Biochemist: How does an antibody grip a site where hydrophobic side chains lie among glutamates, beside a strand whose backbone offers hydrogen bonds? That is the problem posed by this UPF0033 domain-containing protein.

The target: MKIDKKIDIRGEVCPYTFVKSKLAIEEINPGEVLEVVVDHLPAVENVPRSLENEGHEILEVSKISDEGWKIVVRKKE

The starting antibody Fv: VH: QVQLVQSGAEVKKPGASVKVSCKASGYLFSFYATHWVRQAPGQGLEWMGYIIVHKGEIKYNEKFKGKATMTSDTSASTAYMELSSLRSDDTAVYYCARTLLVTTPLLAYWGQGTTVTVSS VL: DIVMTQSPSTLSASVGDRVTITCKASQSIDDYLAWYQQKPGKAPKLLISDATTLQSGVPSRFSGSGSGTEFTLTISSLQPDDFATYFCQQYYSDSVTFGQGTKLEIK

Folding the sequences together gives this model.
């Protein structure tokens, strides 16, 4: 899967995890894909849910290590 | 490490019901779609529908509306499919499958299948 | 529903042969097509996504091609392990449909 933008926001906590994810997705074009790496457990569920509520498509939410999670999202059209 | 383990084989009489379970491990069960697919003996694959827990979304193939009911228990990471008013032509292997991505129906991870035999 | 039609229904071939299985869609599905392999008594295995993208762990002798309405699965040099039934599947719509299957038999 082609990733158009990646951000690593491990060390951040809510609400900054969502704020930074939203700013990142605003920097890409409709239909493009953002990858976000987080380590704040509440963000693992809250960031995808919040991005979905704004109309974006969540493609993947998976653990990448004991201390990190990957969220992959496609920007709405 | 993604794994789907289904309940064991069932033998039922016409008119009965059966509930097949599909226990998920190794992923966030509530986020990924769970699909159900059946295969009658010697036949091809028939898509029955999906459930996406975090969206509260269930979609049935029109052919199975009224026959199949899909539910889940998030605390047990388990999906269920109940078949009602069983007939002999409901004899099949029933699979649960998880998508490769959260919702895109590319069925990358499959349960081992549950054989349901309906006979008098 | 989008009808997926495979040909042939059964294919007999020898080890080392190049084999081709065709799948046709009743309408354009762009490249939203998957191929599965199923061995007797086993669940299907996803081989190819997006018409052409080989899944991890699938031997390179498998390849997919096509877009729109016509798609092919090719095995460049048939091995004994390739004896199975193959299914195409569209995911252009959220109402999934499978082709009827192609049984590959080794002579």
């Amino acid at each position: 899967m082609k990733i158009d933008k990646k951000i690593d926001i491990r060390g951040e906590v809510c609400p900054y995890t969502f704020v930074k994810s939203k700013l990142a997705i605003e920097e890409i074009n409709p239909g493009e894909v953002l990858e976000v790496v987080v380590d704040h457990l509440p963000a693992v569920e809250n960031v995808p849910r919040s991005l979905e509520n704004e109309g974006h498509e969540i493609l993947e939410v998976s653990k990448i290590s004991d201390e990190g999670w990957k969220i992959v999202v496609r920007k709405k059209e | 490490q993604v794994q789907l383990v289904q309940s064991g084989a069932e033998v039922k009489k016409p008119g009965a019901s059966v509930k097949v379970s599909c226990k998920a491990s190794g992923y966030l069960f509530s986020f990924y779609a769970t699909h159900w697919v059946r295969q009658a003996p010697g036949q091809g694959l028939e898509w029955m529908g999906y459930i996406i827990v975090h969206k509260g979304e269930i979609k049935y193939n029109e052919k199975f509306k009224g026959k199949a009911t899909m539910t889940s228990d998030t605390s047990a990471s388990t999906a269920y499919m109940e078949l009602s008013s069983l007939r002999s032509d409901d004899t099949a292997v029933y699979y649960c499958a998880r998508t490769l991505l959260v919702t895109t129906p590319l069925l990358a991870y499959w349960g081992q299948g549950t054989t349901v035999t309906v006979s008098s | 529903d989008i009808v997926m039609t495979q040909s042939p229904s059964t294919l007999s071939a020898s080890v080392g042969d190049r084999v081709t299985i065709t799948c046709k869609a009743s309408q354009s599905i762009d490249d939203y097509l998957a191929w599965y392999q199923q061995k007797p008594g086993k669940a299907p295995k996803l081989l190819i996504s997006d018409a052409t993208t080989l899944q991890s762990g699938v031997p390179s002798r498998f390849s997919g091609s096509g877009s729109g309405t016509e798609f092919t699965l090719t095995i460049s040099s048939l091995q004994p392990d390739d004896f199975a039934t193959y299914f195409c599947q569209q995911y252009y719509s959220d109402s999934v449909t499978f082709g009827q299957g192609t049984k590959l038999e080794i002579k």

Structural biologist: It must cover nonpolar surface without stranding polar groups. Every structure and binding outcome here is computed, not measured. With each chain numbered sequentially, heavy-chain Leu28, Phe31 and Tyr32 in CDR-H1 span a target helix and the neighboring sheet. Heavy-chain His54 and Lys55 in CDR-H2 meet target Glu52, while heavy-chain Leu101 and Val102 in CDR-H3 reach the target's N-terminus and strand.

Biochemist: Does changing heavy-chain leucine 101 to serine and valine 102 to methionine enhance binding?

Structural biologist: No, it greatly reduces predicted binding. Leu101 touches target Met1, while Val102 rests against target Ile58, Leu59 and Glu60 and shares a backbone hydrogen bond with that leucine. The variant cannot be placed reliably, so lost hydrophobic fit is only an inference.

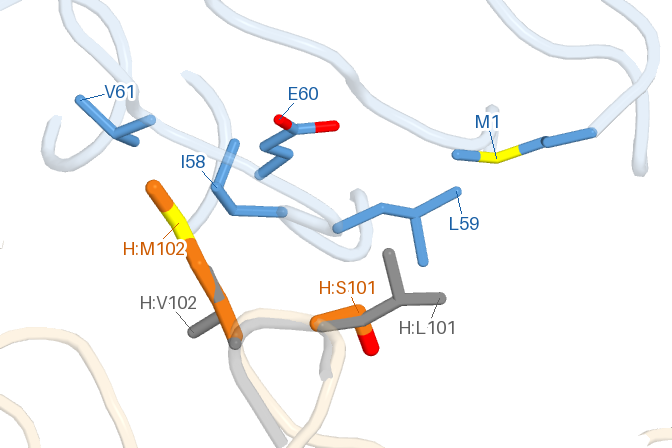
Heavy-chain leucine 101 to serine and valine 102 to methionine, overlaid on the earlier pose near target Met1 and Leu59, with old side chains gray, new ones orange and target residues blue. These views use one predicted model apiece and draw its polar contacts as dashes; some don't hold up in repeat predictions, and the text doesn't count them.

Biochemist: Tell me whether heavy-chain leucine 28 to tryptophan with valine 102 to phenylalanine leaves binding better or worse.

Structural biologist: Far worse, by prediction. Leu28 nestles against target Val61 and Trp69. Both replacements add large rings that may crowd the sheet, though no dependable pose emerges to show it.

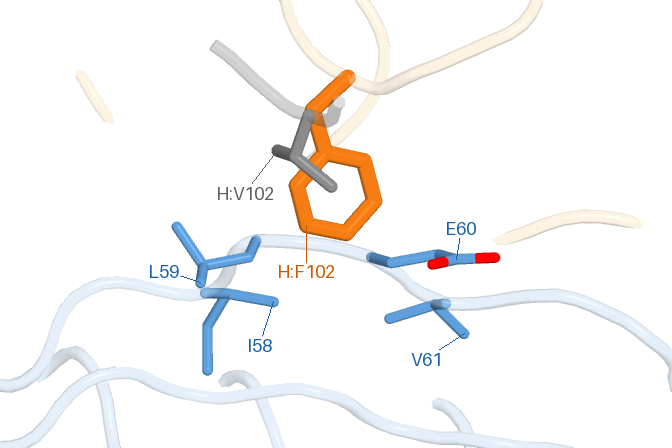
Heavy-chain valine 102 to phenylalanine, beside target Ile58 through Val61.

Biochemist: Does heavy-chain leucine 28 to valine with tyrosine 32 to lysine improve binding?

Structural biologist: No, it makes modelled binding much worse. Tyr32 hydrogen-bonds to the backbone of target Val61. The new contacts are uncertain, but valine has less reach than leucine, and lysine replaces a flat ring with a flexible, charged chain.

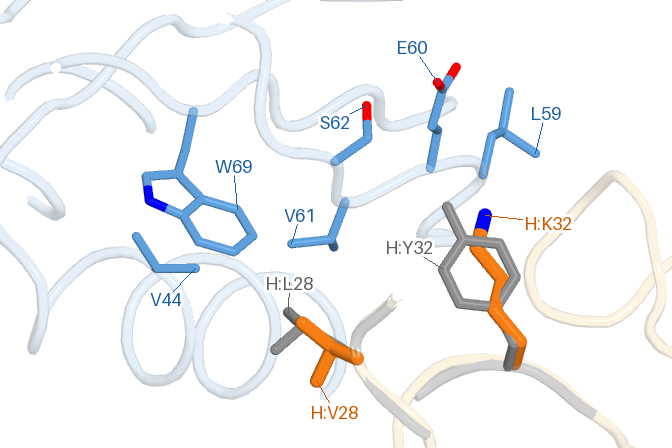
Heavy-chain leucine 28 to valine and tyrosine 32 to lysine, overlaid near target Val61 and Trp69.

Biochemist: Is binding enhanced by heavy-chain phenylalanine 31 to methionine with valine 102 to phenylalanine?

Structural biologist: No, it is predicted to fall sharply, leaving no clear pose. Phe31 lies on target Glu45 and Pro48 in the helix. Methionine may cover them poorly, and phenylalanine at 102 may be too bulky.

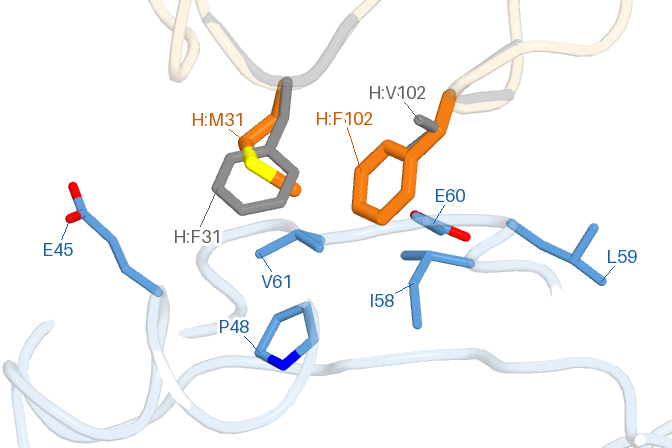
Heavy-chain phenylalanine 31 to methionine and valine 102 to phenylalanine, overlaid near target Pro48 and Leu59.

Biochemist: Better or worse with heavy-chain phenylalanine 31 to serine and leucine 101 to tyrosine?

Structural biologist: Much worse in the prediction. Serine offers target Pro48 little nonpolar surface, and tyrosine may not fit where leucine meets target Met1. Their actual placement is unresolved.

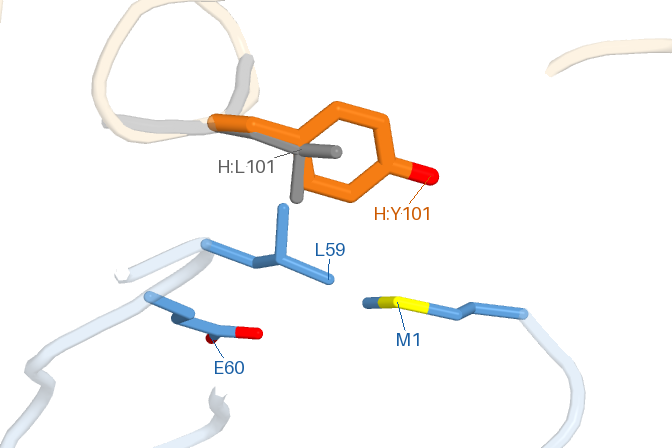
Heavy-chain leucine 101 to tyrosine, overlaid near target Met1, Leu59 and Glu60.

Biochemist: Does heavy-chain tyrosine 32 to valine with leucine 101 to tryptophan improve things?

Structural biologist: No, computed binding is far worse, and the geometry uncertain. Valine's side chain cannot reproduce the hydrogen bond to target Val61, while tryptophan may be oversized beside target Met1.

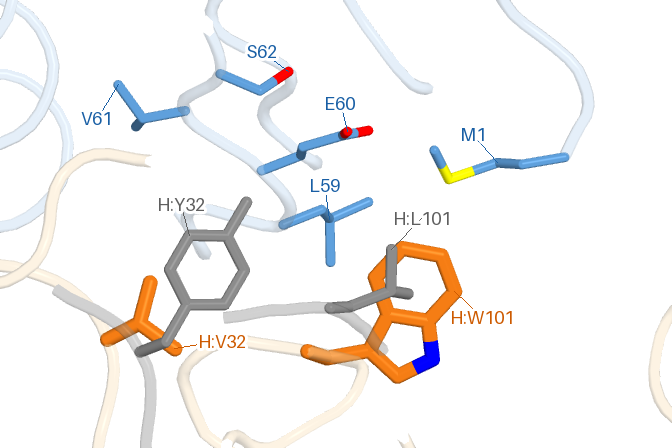
Heavy-chain tyrosine 32 to valine and leucine 101 to tryptophan, near target Met1 and Val61.

Biochemist: Does heavy-chain tyrosine 32 to leucine with leucine 101 to methionine enhance binding?

Structural biologist: No, it reduces predicted binding. Methionine could plausibly still touch target Met1, but leucine has neither tyrosine's ring nor its hydroxyl. Without a trustworthy pose, neither contact can be checked.

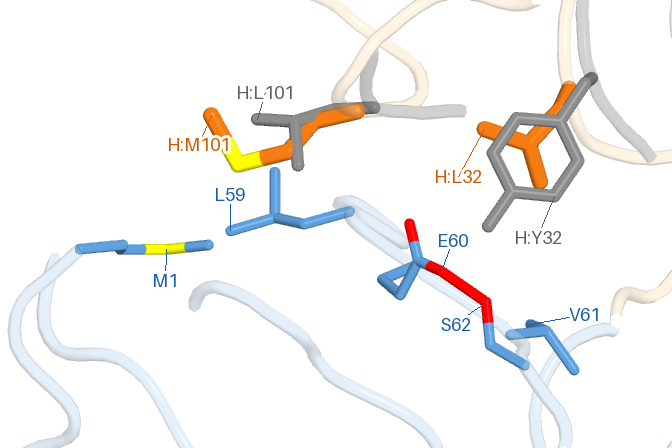
Heavy-chain tyrosine 32 to leucine and leucine 101 to methionine, near target Met1 and Val61.

Biochemist: Is heavy-chain phenylalanine 31 to leucine with leucine 101 to methionine better or worse than the best design so far?

Structural biologist: Worse, as modelled, with no settled pose. The side chains that meet target Pro48 and Met1 in the starting design stay nonpolar, which suggests that shape matters as well as hydrophobicity.

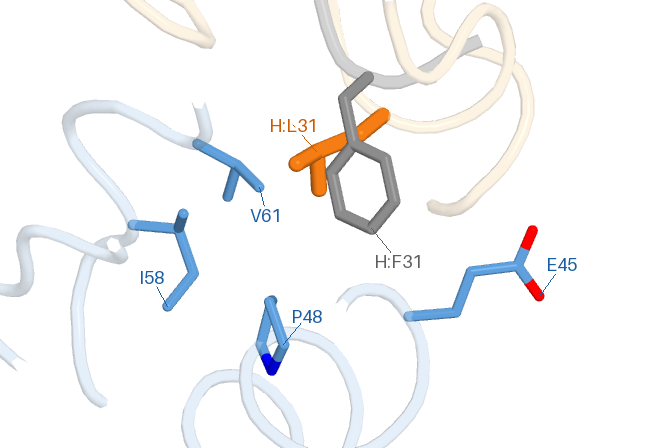
Heavy-chain phenylalanine 31 to leucine, near target Glu45 and Pro48.

Biochemist: Does heavy-chain phenylalanine 31 to asparagine with valine 102 to leucine improve binding?

Structural biologist: No, expected binding is much worse. A polar amide may suit target Pro48 poorly, and leucine branches farther out than valine, possibly disturbing the backbone pairing with target Leu59. The new contacts remain unknown.

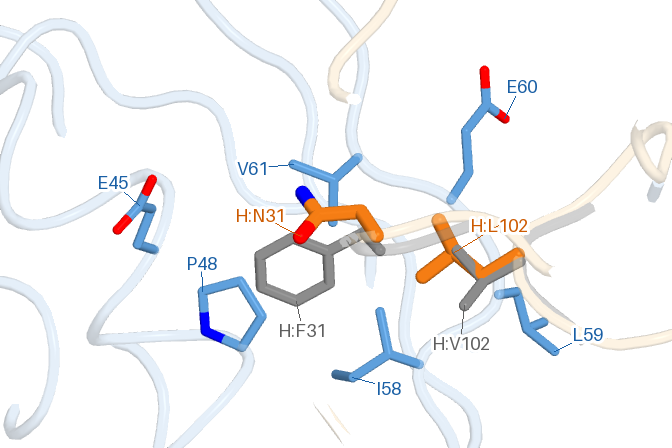
Heavy-chain phenylalanine 31 to asparagine and valine 102 to leucine, overlaid near target Pro48 and Leu59.

Biochemist: Does heavy-chain tyrosine 32 to arginine with histidine 54 to asparagine enhance binding?

Structural biologist: No, predicted binding drops steeply. His54 leans on target Glu52 and hydrogen-bonds to it, while Tyr32 bonds to the strand. Arginine might seem suited to an acidic surface, yet this pair finds no convincing placement.

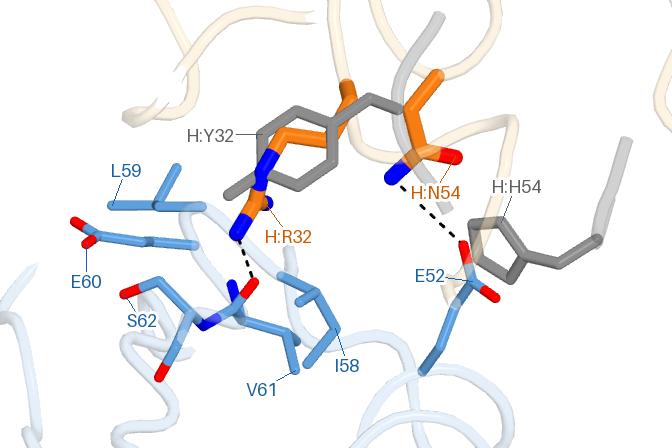
Heavy-chain tyrosine 32 to arginine and histidine 54 to asparagine, near target Glu52, Glu60 and Val61.

Biochemist: Tell me whether heavy-chain phenylalanine 31 to leucine with histidine 54 to tryptophan binds better or worse.

Structural biologist: Far worse, the prediction says. The pose is doubtful, but losing a ring over target Pro48 while enlarging one beside target Glu52 could spoil the fit along the helix.

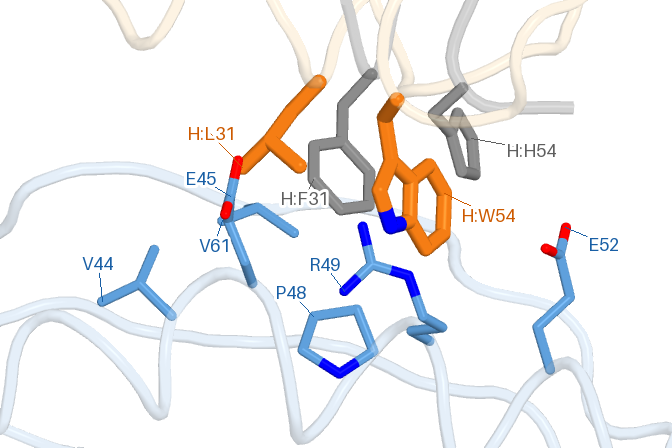
Heavy-chain phenylalanine 31 to leucine and histidine 54 to tryptophan, near target Pro48 and Glu52.

Biochemist: Does heavy-chain leucine 28 to aspartate with leucine 101 to isoleucine improve binding?

Structural biologist: No, it is computed to be far worse. Burying a carboxylate against target Val61 and Trp69 would probably be costly, and isoleucine reshapes the surface offered to target Met1. No reliable structure confirms either idea.

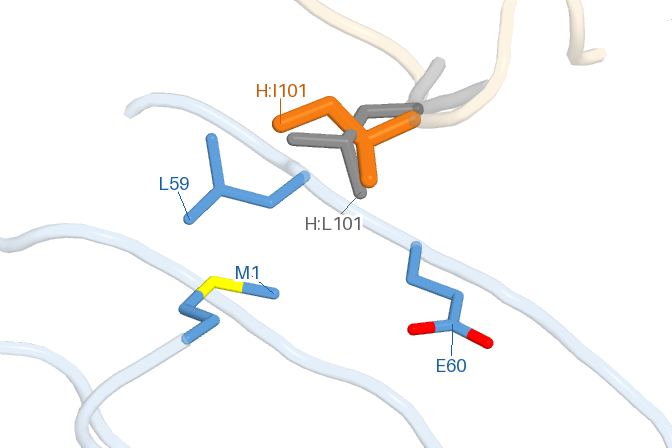
Heavy-chain leucine 101 to isoleucine, overlaid near target Met1 and Leu59.

Biochemist: Is binding enhanced by heavy-chain leucine 28 to phenylalanine with phenylalanine 31 to arginine?

Structural biologist: No, modelled binding is greatly reduced and the arrangement unclear. Extra bulk by target Trp69 or a charge over target Pro48 could be responsible.

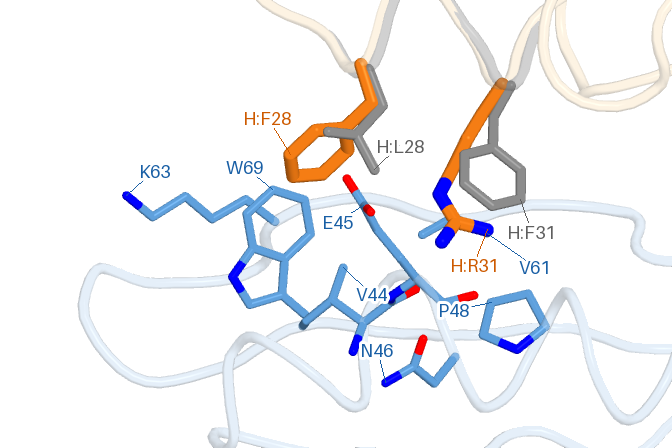
Heavy-chain leucine 28 to phenylalanine and phenylalanine 31 to arginine, overlaid near target Pro48 and Trp69.

Biochemist: Better or worse with heavy-chain leucine 28 to phenylalanine and phenylalanine 31 to tyrosine?

Structural biologist: Worse by prediction, so the starting design remains the best design so far. The loss is smaller than in the previous round, which differs only at 31. A neutral ring may therefore suit the target helix better than arginine, although this pose is also uncertain.

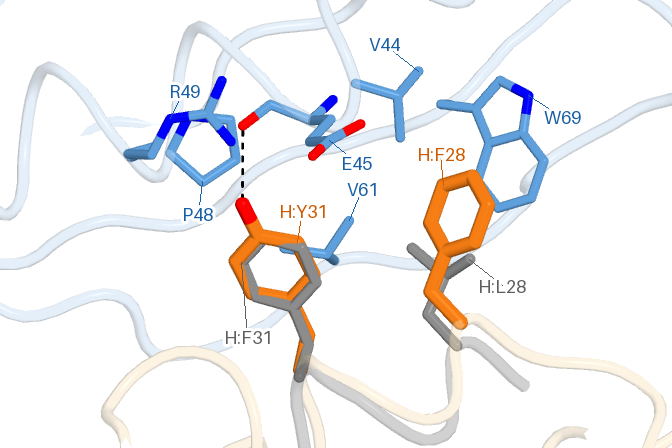
Heavy-chain leucine 28 to phenylalanine and phenylalanine 31 to tyrosine, near target Pro48 and Trp69.

Biochemist: Does heavy-chain valine 53 to alanine with light-chain tyrosine 32 to glutamate improve binding?

Structural biologist: Yes, predicted binding improves, and both changes carry forward. These positions, in CDR-H2 and CDR-L1, make no lasting target contact before or after. Elsewhere, heavy-chain Gly26 and Leu28 gain backbone-to-backbone hydrogen bonds with target Lys63 and Val61, respectively. Heavy-chain Lys55 loses its salt bridge to target Glu52, and heavy-chain Val102 comes off target Glu60. The antibody may be settling differently along the strand, but neither change can be credited alone.

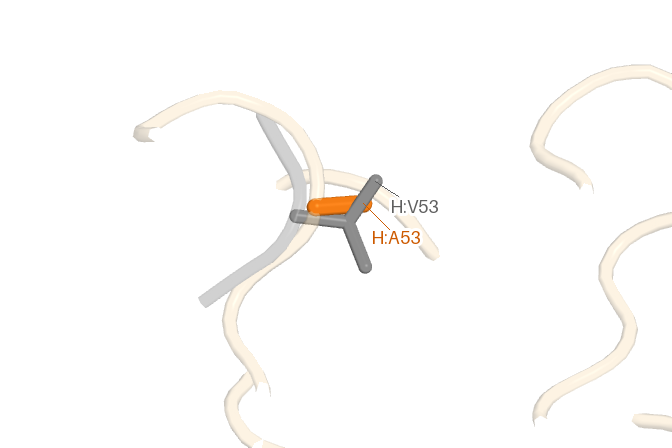
Heavy-chain valine 53 to alanine, with no target residue close enough to draw.

Biochemist: On that design, does heavy-chain tyrosine 32 to phenylalanine with histidine 54 to asparagine enhance binding?

Structural biologist: Yes, it greatly enhances predicted binding, and both are kept. Phe32 gives up the hydrogen bond to target Val61 and lies against target Glu60, which also gains a salt bridge from heavy-chain Arg98. Asn54 lets go of target Glu52 and finds no steady partner. Removing the hydroxyl may free the ring to shift and help the charges pair. The same asparagine fares badly alongside arginine at 32, hinting that the ring matters, though that round begins from a different design.

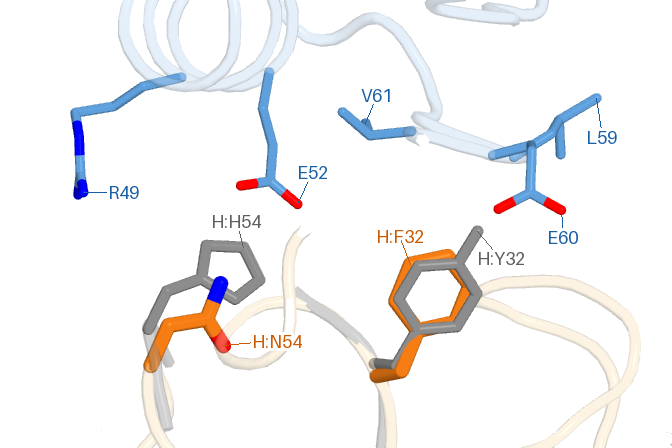
Heavy-chain tyrosine 32 to phenylalanine and histidine 54 to asparagine, near target Glu52, Glu60 and Val61.

Biochemist: Tell me whether heavy-chain leucine 28 to valine with leucine 101 to tyrosine is better or worse than the best design so far.

Structural biologist: Far worse, as computed, so neither is kept. Going into this round, Leu28 touches target Glu45 and Val61 besides making its backbone bond, and Leu101 touches target Met1 and Leu59. Valine may fall short and tyrosine may crowd, but the variant has no dependable pose.

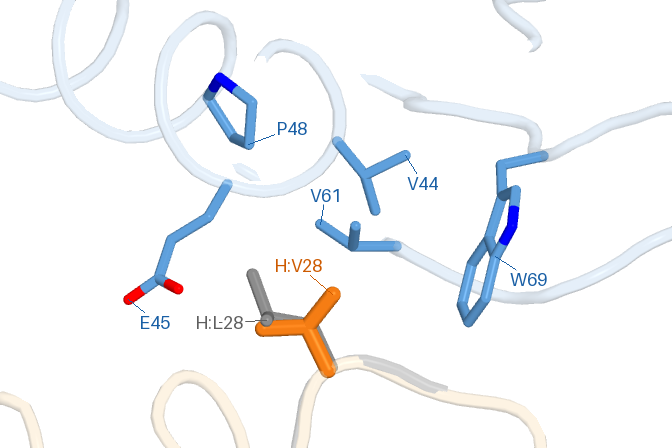
Heavy-chain leucine 28 to valine, near target Glu45, Val61 and Trp69.

Biochemist: Does heavy-chain isoleucine 52 to glutamine with proline 105 to tyrosine improve binding?

Structural biologist: Yes, modelled binding improves, and both stay. Neither position holds the target steadily, before or after, but heavy-chain Thr103 now settles against target Leu59. Replacing proline might let CDR-H3 adjust, though the contacts do not reveal which change helps.

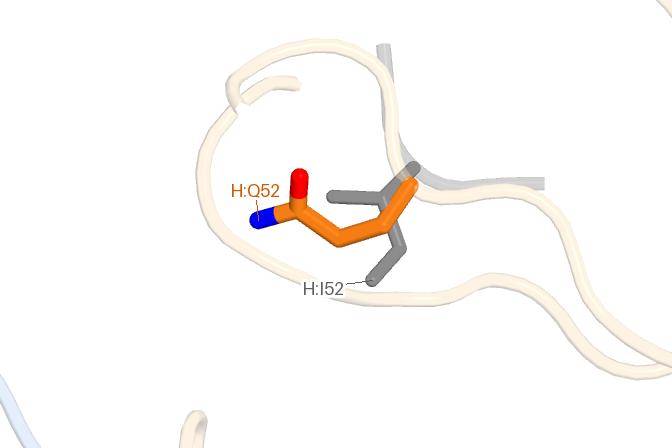
Heavy-chain isoleucine 52 to glutamine, with no target residue close enough to draw.

Biochemist: Which design is best overall?

Structural biologist: That one, predicted to bind far better than the start, with a confidently modelled interface. It carries heavy-chain tyrosine 32 to phenylalanine, isoleucine 52 to glutamine, valine 53 to alanine, histidine 54 to asparagine and proline 105 to tyrosine, plus light-chain tyrosine 32 to glutamate.

Its sequence: VH: QVQLVQSGAEVKKPGASVKVSCKASGYLFSFFATHWVRQAPGQGLEWMGYIQANKGEIKYNEKFKGKATMTSDTSASTAYMELSSLRSDDTAVYYCARTLLVTTYLLAYWGQGTTVTVSS VL: DIVMTQSPSTLSASVGDRVTITCKASQSIDDELAWYQQKPGKAPKLLISDATTLQSGVPSRFSGSGSGTEFTLTISSLQPDDFATYFCQQYYSDSVTFGQGTKLEIK

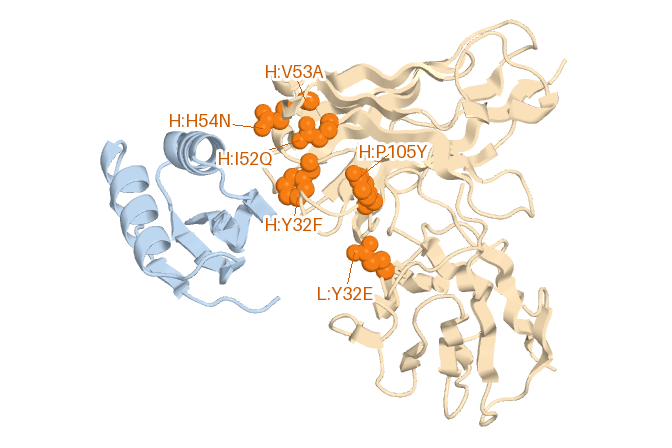
The whole final complex, target pale blue and binder pale orange, with side chains that differ from the start as orange spheres.

Biochemist: So what does this target want from a binder?

Structural biologist: The predictions favor backbone pairing along its strand: heavy-chain Gly26, Leu28 and Val102 bond with target Lys63, Val61 and Leu59, respectively. Around those bonds they favor moderately sized aliphatic side chains, with heavy-chain Leu28 on target Glu45 and Val61, heavy-chain Leu101 on target Met1 and Leu59, and heavy-chain Val102 on target Ile58 and Leu59. Heavy-chain Tyr27 and Thr103 add cover at target Ser62 and Leu59.

They also favor plain aromatic rings: heavy-chain Phe31 against target Pro48, Arg49 and Ile58, and heavy-chain Phe32 against target Glu60, whose charge is met by heavy-chain Arg98. Polar contacts with target Glu52 appear dispensable, and loop positions that do not touch the target are worth exploring.

Since every change comes paired, rules for single positions remain inferences. Still, on the heavy chain, the predictions argue against large rings at 28, 101 or 102, shortening or charging Leu28, and giving up the ring at 31 or 32.